The surface covered by the binder lies mainly on two helices of a thioredoxin family protein from Desulfobulbaceae, together with their adjoining loops. It mixes hydrophobic side chains with charged and polar ones. The binder is a nanobody, numbered sequentially along its chain, as is the target. All structures and outcomes are computed, not measured, with each effect judged from how a prediction model scores the interface.

Target sequence: MALKLELFSSPACGKCDQVKKKLQKIADQSEGAIEFTVVNILQEMDYALKLGVLSTPAIAVNGKTAAFGLPDMEELEKILADHLTGGVE

Starting nanobody: QVQLVETGGGLVQAGGSLRLSCAASGNTSRIFVMGWYRQAPGKQRELVAAITRGGRINYADSVQGRFTISRDNAKNAVYLQMNSLTPEDTAVYFCNAIARSPYDPDMLEFYWGQGTQVTVSS

In silico complex, binder last:
Amino acid sequence: MALKLELFSSPACGKCDQVKKKLQKIADQSEGAIEFTVVNILQEMDYALKLGVLSTPAIAVNGKTAAFGLPDMEELEKILADHLTGGVE
Amino acid sequence: QVQLVETGGGLVQAGGSLRLSCAASGNTSRIFVMGWYRQAPGKQRELVAAITRGGRINYADSVQGRFTISRDNAKNAVYLQMNSLTPEDTAVYFCNAIARSPYDPDMLEFYWGQGTQVTVSS
Repeated sequence: MALKLELFSSPACGKCDQVKKKLQKIADQSEGAIEFTVVNILQEMDYALKLGVLSTPAIAVNGKTAAFGLPDMEELEKILADHLTGGVE
Repeated sequence: QVQLVETGGGLVQAGGSLRLSCAASGNTSRIFVMGWYRQAPGKQRELVAAITRGGRINYADSVQGRFTISRDNAKNAVYLQMNSLTPEDTAVYFCNAIARSPYDPDMLEFYWGQGTQVTVSS
């Protein structure tokens, strides 16, 4: 039941490294509650297009696109709380 | 910084009950979710129960109906009442708190207790 975070990146993405470092730090301290991966859109173009990813950086949460760039902490807080507490229940 | 201290673990026979407690201290005002996780030998840490500051609750499917999480906001404490225990519940149980960082508005902080062993014998 880990929250799955995917960062869509490309070689031309000037801000992707900064976003990657912040999300990696959050995932590292979560002890497995957050599963973080980086998706290179040049290698996974069909997957990125399926999710509607048109530019980088982009973030998908549990396989659905959420936000561009650095996550708004209020959004991430809400997403994480909803994930941990079921959201739809 | 937030410190979490768990108490209440131990050895119990199958069908028995235990109540775990977790006290949070330090800069607790930024916590938005608390919960319990468990980790059995050779397994990944898994969510058992979570509760938001506003009182919304979720349980893992495997404990639904047997475990109850509750929170005392005044004491910054969470509790896990565990009933109808089985050997499959044997694990180290960790209290968890998630807070916004007081130092970097773009960061979250995960806090973990040291863990308390729960052992359920058949």

Edited residues always belong to the nanobody. Each variant is compared with the working design, the best so far, which is initially the starting sequence.

The first variant combines D104->Y and F110->K in CDR3. D104 only grazes target K22, whereas F110 lies against target Q29, S30, I34 and L80 and forms a backbone hydrogen bond to Q29. The modelled interface deteriorates sharply, and no reliable pose emerges. A charged lysine probably suits the partly hydrophobic site of F110 poorly, although the tyrosine may also contribute.

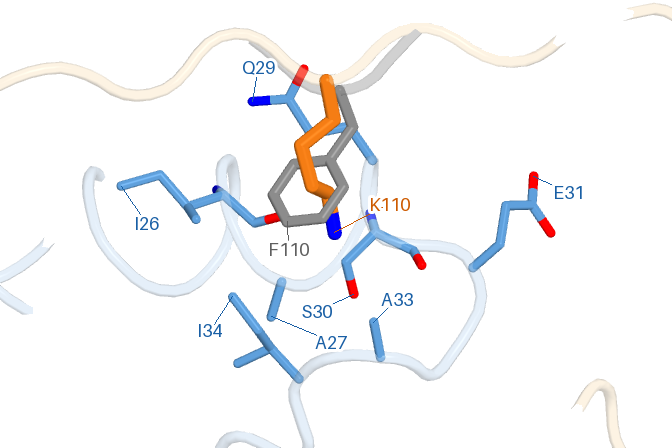
F110->K overlaid on the starting pose near target Q29, S30 and I34, with the old side chain gray, the new one orange and target residues blue. In every panel, a dashed line is a polar contact in that particular model; the discussion ignores those that don't recur across predictions.

F32->Y in CDR1 is next paired with D106->E in CDR3. F32 rests on target E77 and A81, and D106 forms a salt bridge with target K22. Predicted binding is much weaker, and the placement of the nanobody is uncertain. Both edits are conservative, so even an added hydroxyl or methylene may be hard to accommodate.

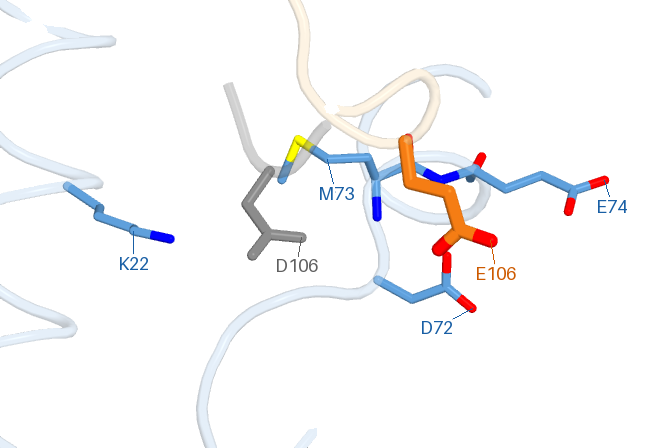
D106->E overlaid on the starting pose near target K22 and M73.

Another variant joins F32->S to T52->S, replacing the ring over target E77 and A81 and a CDR2 threonine that touches target T85. It is inferior by the score and lacks a dependable pose. Both serines are smaller than the residues they replace, which suggests lost packing.

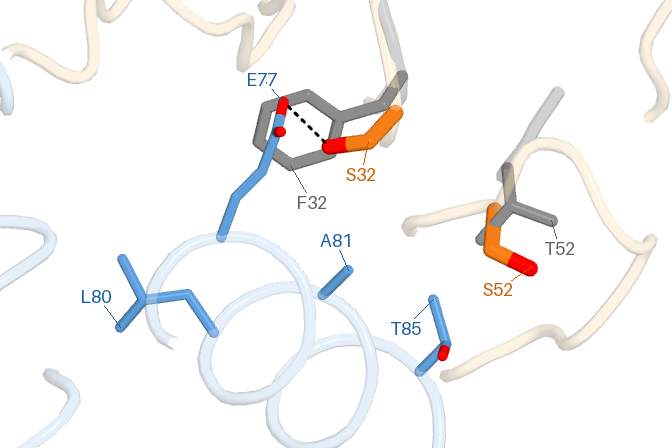
F32->S and T52->S with target E77, A81 and T85.

F32->S returns with N58->T. In CDR2, N58 hydrogen-bonds to the backbone of target L84 and lies against T85. The modelled interaction gets far weaker, with no settled pose. Threonine may be too short to make that bond, adding to any cost of losing the ring.

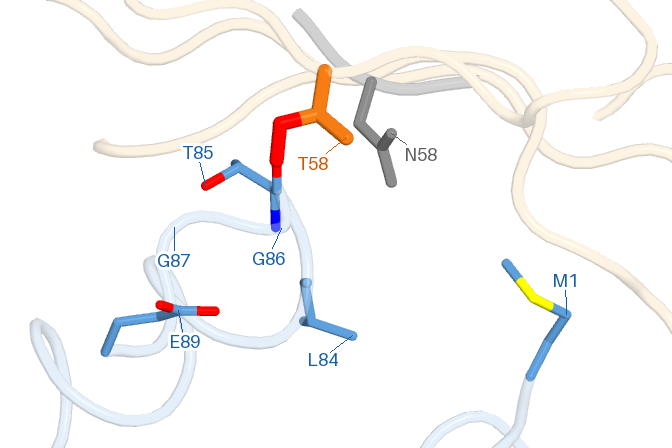
N58->T with target L84, T85 and G86.

R56->G and D104->S alter a CDR2 arginine, which forms a salt bridge with target D82 and touches T85, and the aspartate near target K22. This variant is greatly inferior by the score and cannot be placed reliably. The loss of both charges is a plausible cause.

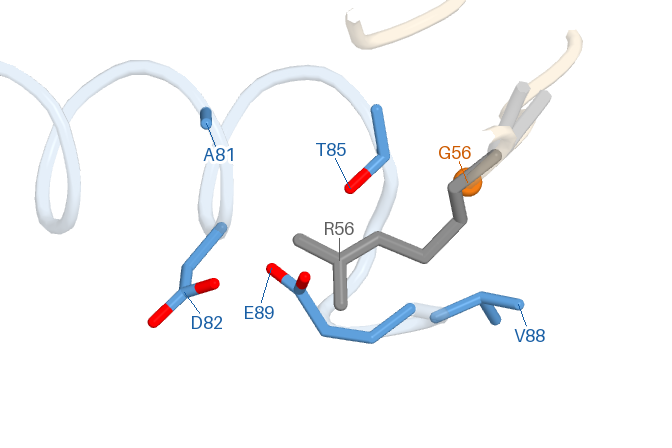
R56->G with target A81, D82 and T85.

F32->W enlarges the ring over target E77 and A81, while D104->T removes the acid beside target K22. The modelled interface deteriorates severely, leaving no trustworthy pose. Smaller, larger and more polar replacements for F32 have all appeared in losing variants, which hints at a specific fit, though none is tested alone.

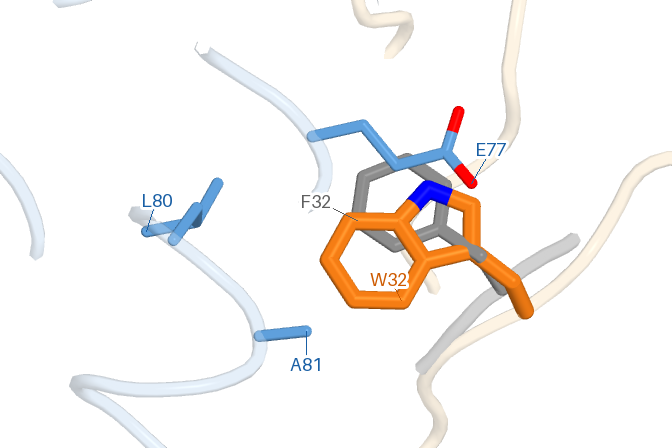
F32->W overlaid on the starting pose near target E77, L80 and A81.

R56->Y replaces the partner of target D82 and comes with E109->G, at a CDR3 position that just brushes target Q29. Predicted binding is far weaker, and the pose is unresolved. Tyrosine cannot form a salt bridge, and glycine may loosen the loop.

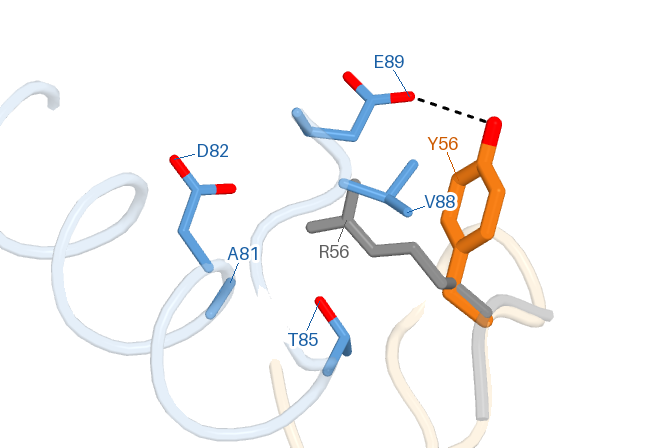
R56->Y with target A81, D82 and T85.

R56->V and R100->N change two arginines: the one paired with target D82, and one in CDR3 that lies on target M73 and pairs with E77. The modelled interaction weakens greatly, again without a credible pose. These acidic target residues probably favor long, positively charged partners.

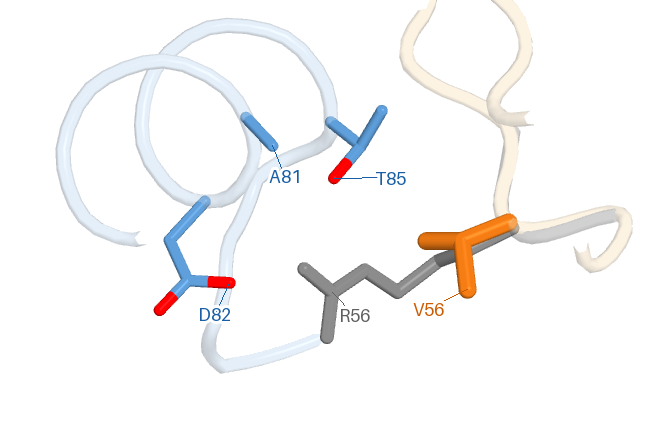
R56->V overlaid on the starting pose near target D82 and T85.

T52->D and N58->L change two neighbors of target T85, the second of which also bonds to the L84 backbone. By the score the variant is far inferior, and its position on the target is uncertain. Leucine has no polar side-chain group, so losing that bond is one possible explanation.

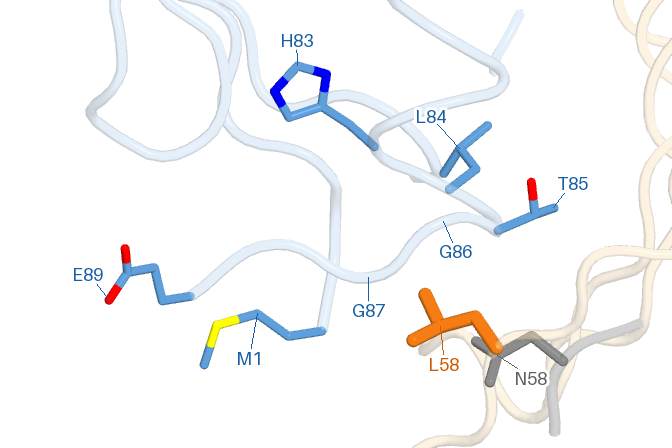
N58->L with target L84, T85 and G86.

T52->D, at the contact with target T85, is then combined with E109->L, at the edge of target Q29. The modelled interface improves, and both edits enter the working design. D52 keeps the packing and adds a hydrogen bond to T85, while the nanobody's R56 shifts its packing from T85 to D82. L109 remains marginal. The new bond may explain the gain, though the edits are not separated, and the result points to N58->L as the likelier problem in the previous variant.

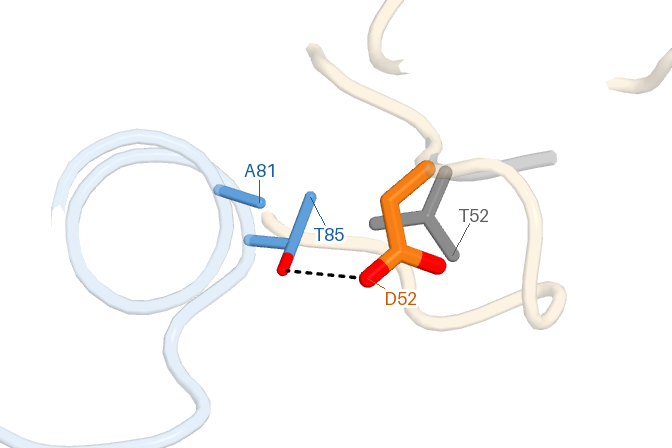
T52->D with target A81 and T85.

V33->L in CDR1 accompanies D106->P. V33 now touches target A81, and D106 still pairs with target K22. Predicted binding is much weaker, with no reliable pose. Leucine could crowd the helix, or proline could disturb CDR3, and this variant cannot distinguish the two.

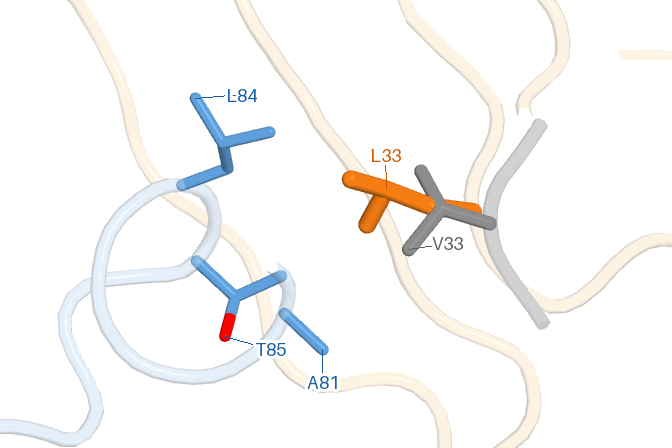
V33->L with target A81, L84 and T85.

R100->Q and L108->I both fall in CDR3. R100 contacts target M73 and pairs with E77, while L108 lies against target I26 and L76, its backbone bonded to Q29. The variant is inferior by the score. I108 keeps those contacts and also reaches M73 and L80, but Q100 offers E77 only a hydrogen bond. Losing the salt bridge probably outweighs any benefit from the added packing.

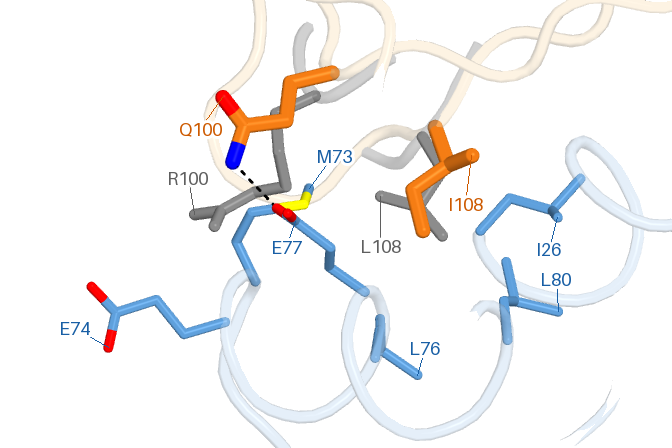
R100->Q and L108->I with target I26, M73, L76, E77 and L80.

D106->P and L108->I are now tried together, replacing the partner of target K22 and the leucine against target I26 and L76. The modelled interaction gets far stronger, and the working design takes both. P106 touches target M73 and hydrogen-bonds to K22 through its backbone, while I108 extends its contacts to M73 and E77. The nanobody's R56 regains T85, and R100 loses its packing against E77. Proline may stiffen the loop in a shape that seats isoleucine well. Each edit has previously lost with another partner, which casts suspicion on V33->L and R100->Q.

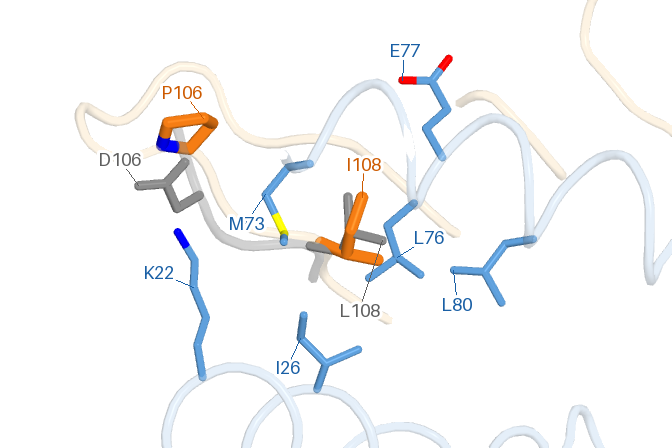
D106->P and L108->I with target K22, I26, M73, L76 and E77.

V33->L, at the contact with target A81, is paired with I51->Y, at a CDR2 position that scarcely meets target T85. The modelled interface deteriorates. L33 touches target L84 and T85 instead of A81, the nanobody's N58 gains packing on L84, and Y51 stays peripheral. The contacts do not explain the decline, but both variants containing L33 lose, suggesting that valine fits better.

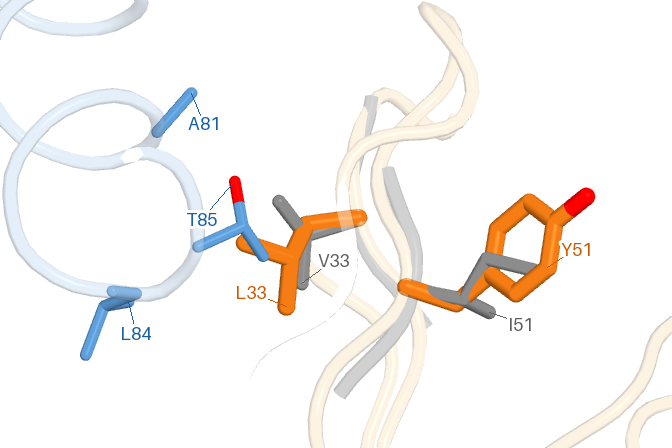
V33->L and I51->Y with target A81, L84 and T85.

I51->Y next appears with P105->T in CDR3. The old residues make only glancing contact with target T85 and K22, respectively. Predicted binding is stronger, and both edits are kept. Y51 remains peripheral, but T105 settles against target K25. The nanobody also gains salt bridges from D104 to K22 and from framework R45 to E31, and its M107 reaches L70. Meanwhile P106 loses its contacts with K22 and M73, and R56 its packing on D82. Removing one of two adjacent prolines may let CDR3 rearrange favorably, although a contribution from Y51 cannot be excluded.

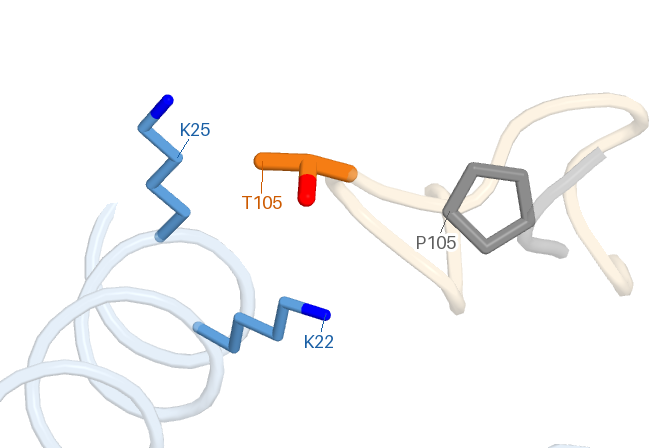
P105->T near target K22 and K25, with the earlier binder overlaid on the new pose.

R56->W and D104->I replace the partners of target D82 and K22, with R56 also lying against T85 and G86. The variant is far inferior by the score and has no convincing pose. Hydrophobic bulk seems a poor substitute for two salt bridges.

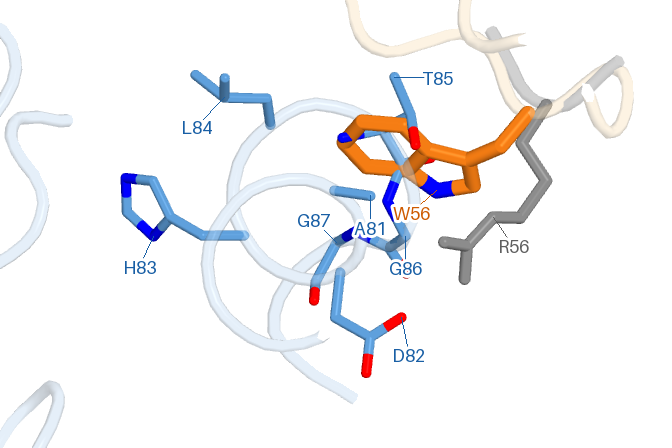
R56->W overlaid on the working design's pose near target D82, T85 and G86.

D104->S and P106->N change the partner of target K22 and a proline that now only skims target K25, I26 and Q29. The modelled interaction gets weaker. S104 makes no stable contact, and N106 just grazes K22 and M73. The nanobody's T105 leaves K25, and M107 moves there from L70 and D72, while R56 and R100 regain packing on D82 and E77. The lost charge pair and a looser loop are both plausible causes.

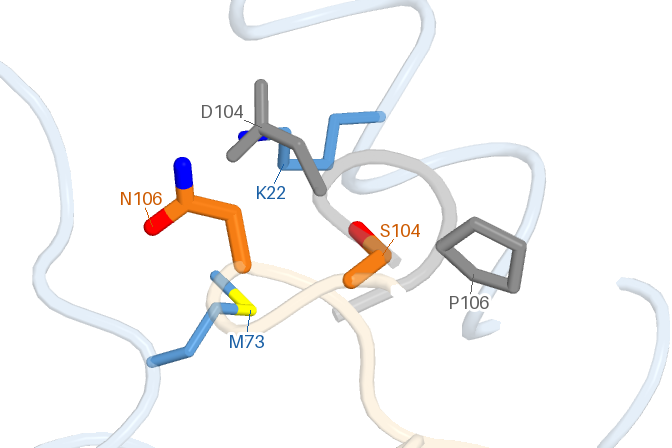
D104->S and P106->N near target K22 and M73, with the earlier binder overlaid on the new pose.

R53->S and I108->N replace a CDR2 arginine paired with target E77 and the isoleucine against target I26, L76 and L80, whose backbone bonds to Q29. Predicted binding is much weaker. S53 has no lasting contact, and N108 touches and hydrogen-bonds only to Q29. The pose shifts, and among other changes the nanobody's F32 moves from L80 to A81 and Y37 loses target A33. A polar amide probably cannot anchor CDR3 in the hydrophobic patch, and the lost salt bridge may add to the cost.

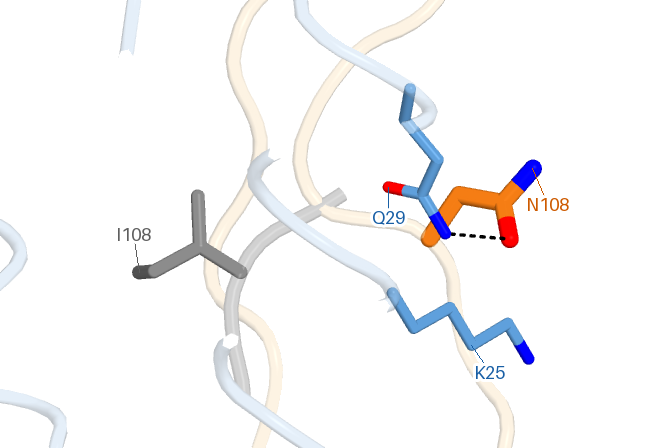
I108->N near target K25 and Q29, with the earlier binder overlaid on the new pose.

The best design overall carries I51->Y, T52->D, P105->T, D106->P, L108->I and E109->L. It is far superior to the start by the score, and its interface is predicted with confidence.

Final nanobody: QVQLVETGGGLVQAGGSLRLSCAASGNTSRIFVMGWYRQAPGKQRELVAAYDRGGRINYADSVQGRFTISRDNAKNAVYLQMNSLTPEDTAVYFCNAIARSPYDTPMILFYWGQGTQVTVSS

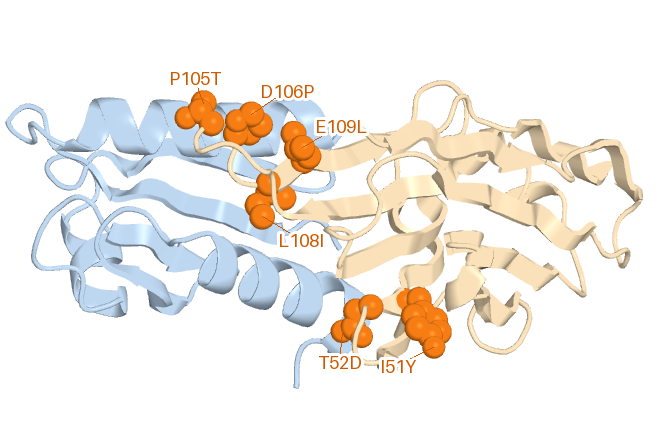
The final complex, with the target pale blue, the nanobody pale orange and side chains that differ from the start as orange spheres.

For this target, the predictions favor a hydrophobic center surrounded by matched charges, although paired edits make each assignment an inference. In the center, the nanobody's I108 covers target I26, L76 and L80, M107 lies on L70, M73 and L76, and F110 meets S30 and I34. Backbone hydrogen bonds from positions 108 and 110 hold target Q29, whose own backbone bonds to framework W112. Phenylalanine at 32 and valine at 33 suit the helix around target E77 to A81.

Around this center, the predictions favor arginines at nanobody positions 56 for target D82, 53 and 100 for E77, and 45 for E31, with aspartate at 104 for K22. D52 and N58 provide hydrogen bonds to target T85 and the L84 backbone, and threonine followed by proline at 105 and 106 appears to give CDR3 a suitable shape. The changes to avoid are neutral replacements at 53, 56, 100 or 104, polar or charged side chains at 108 or 110, altered size at 32 or 33, and loss of the amide at 58.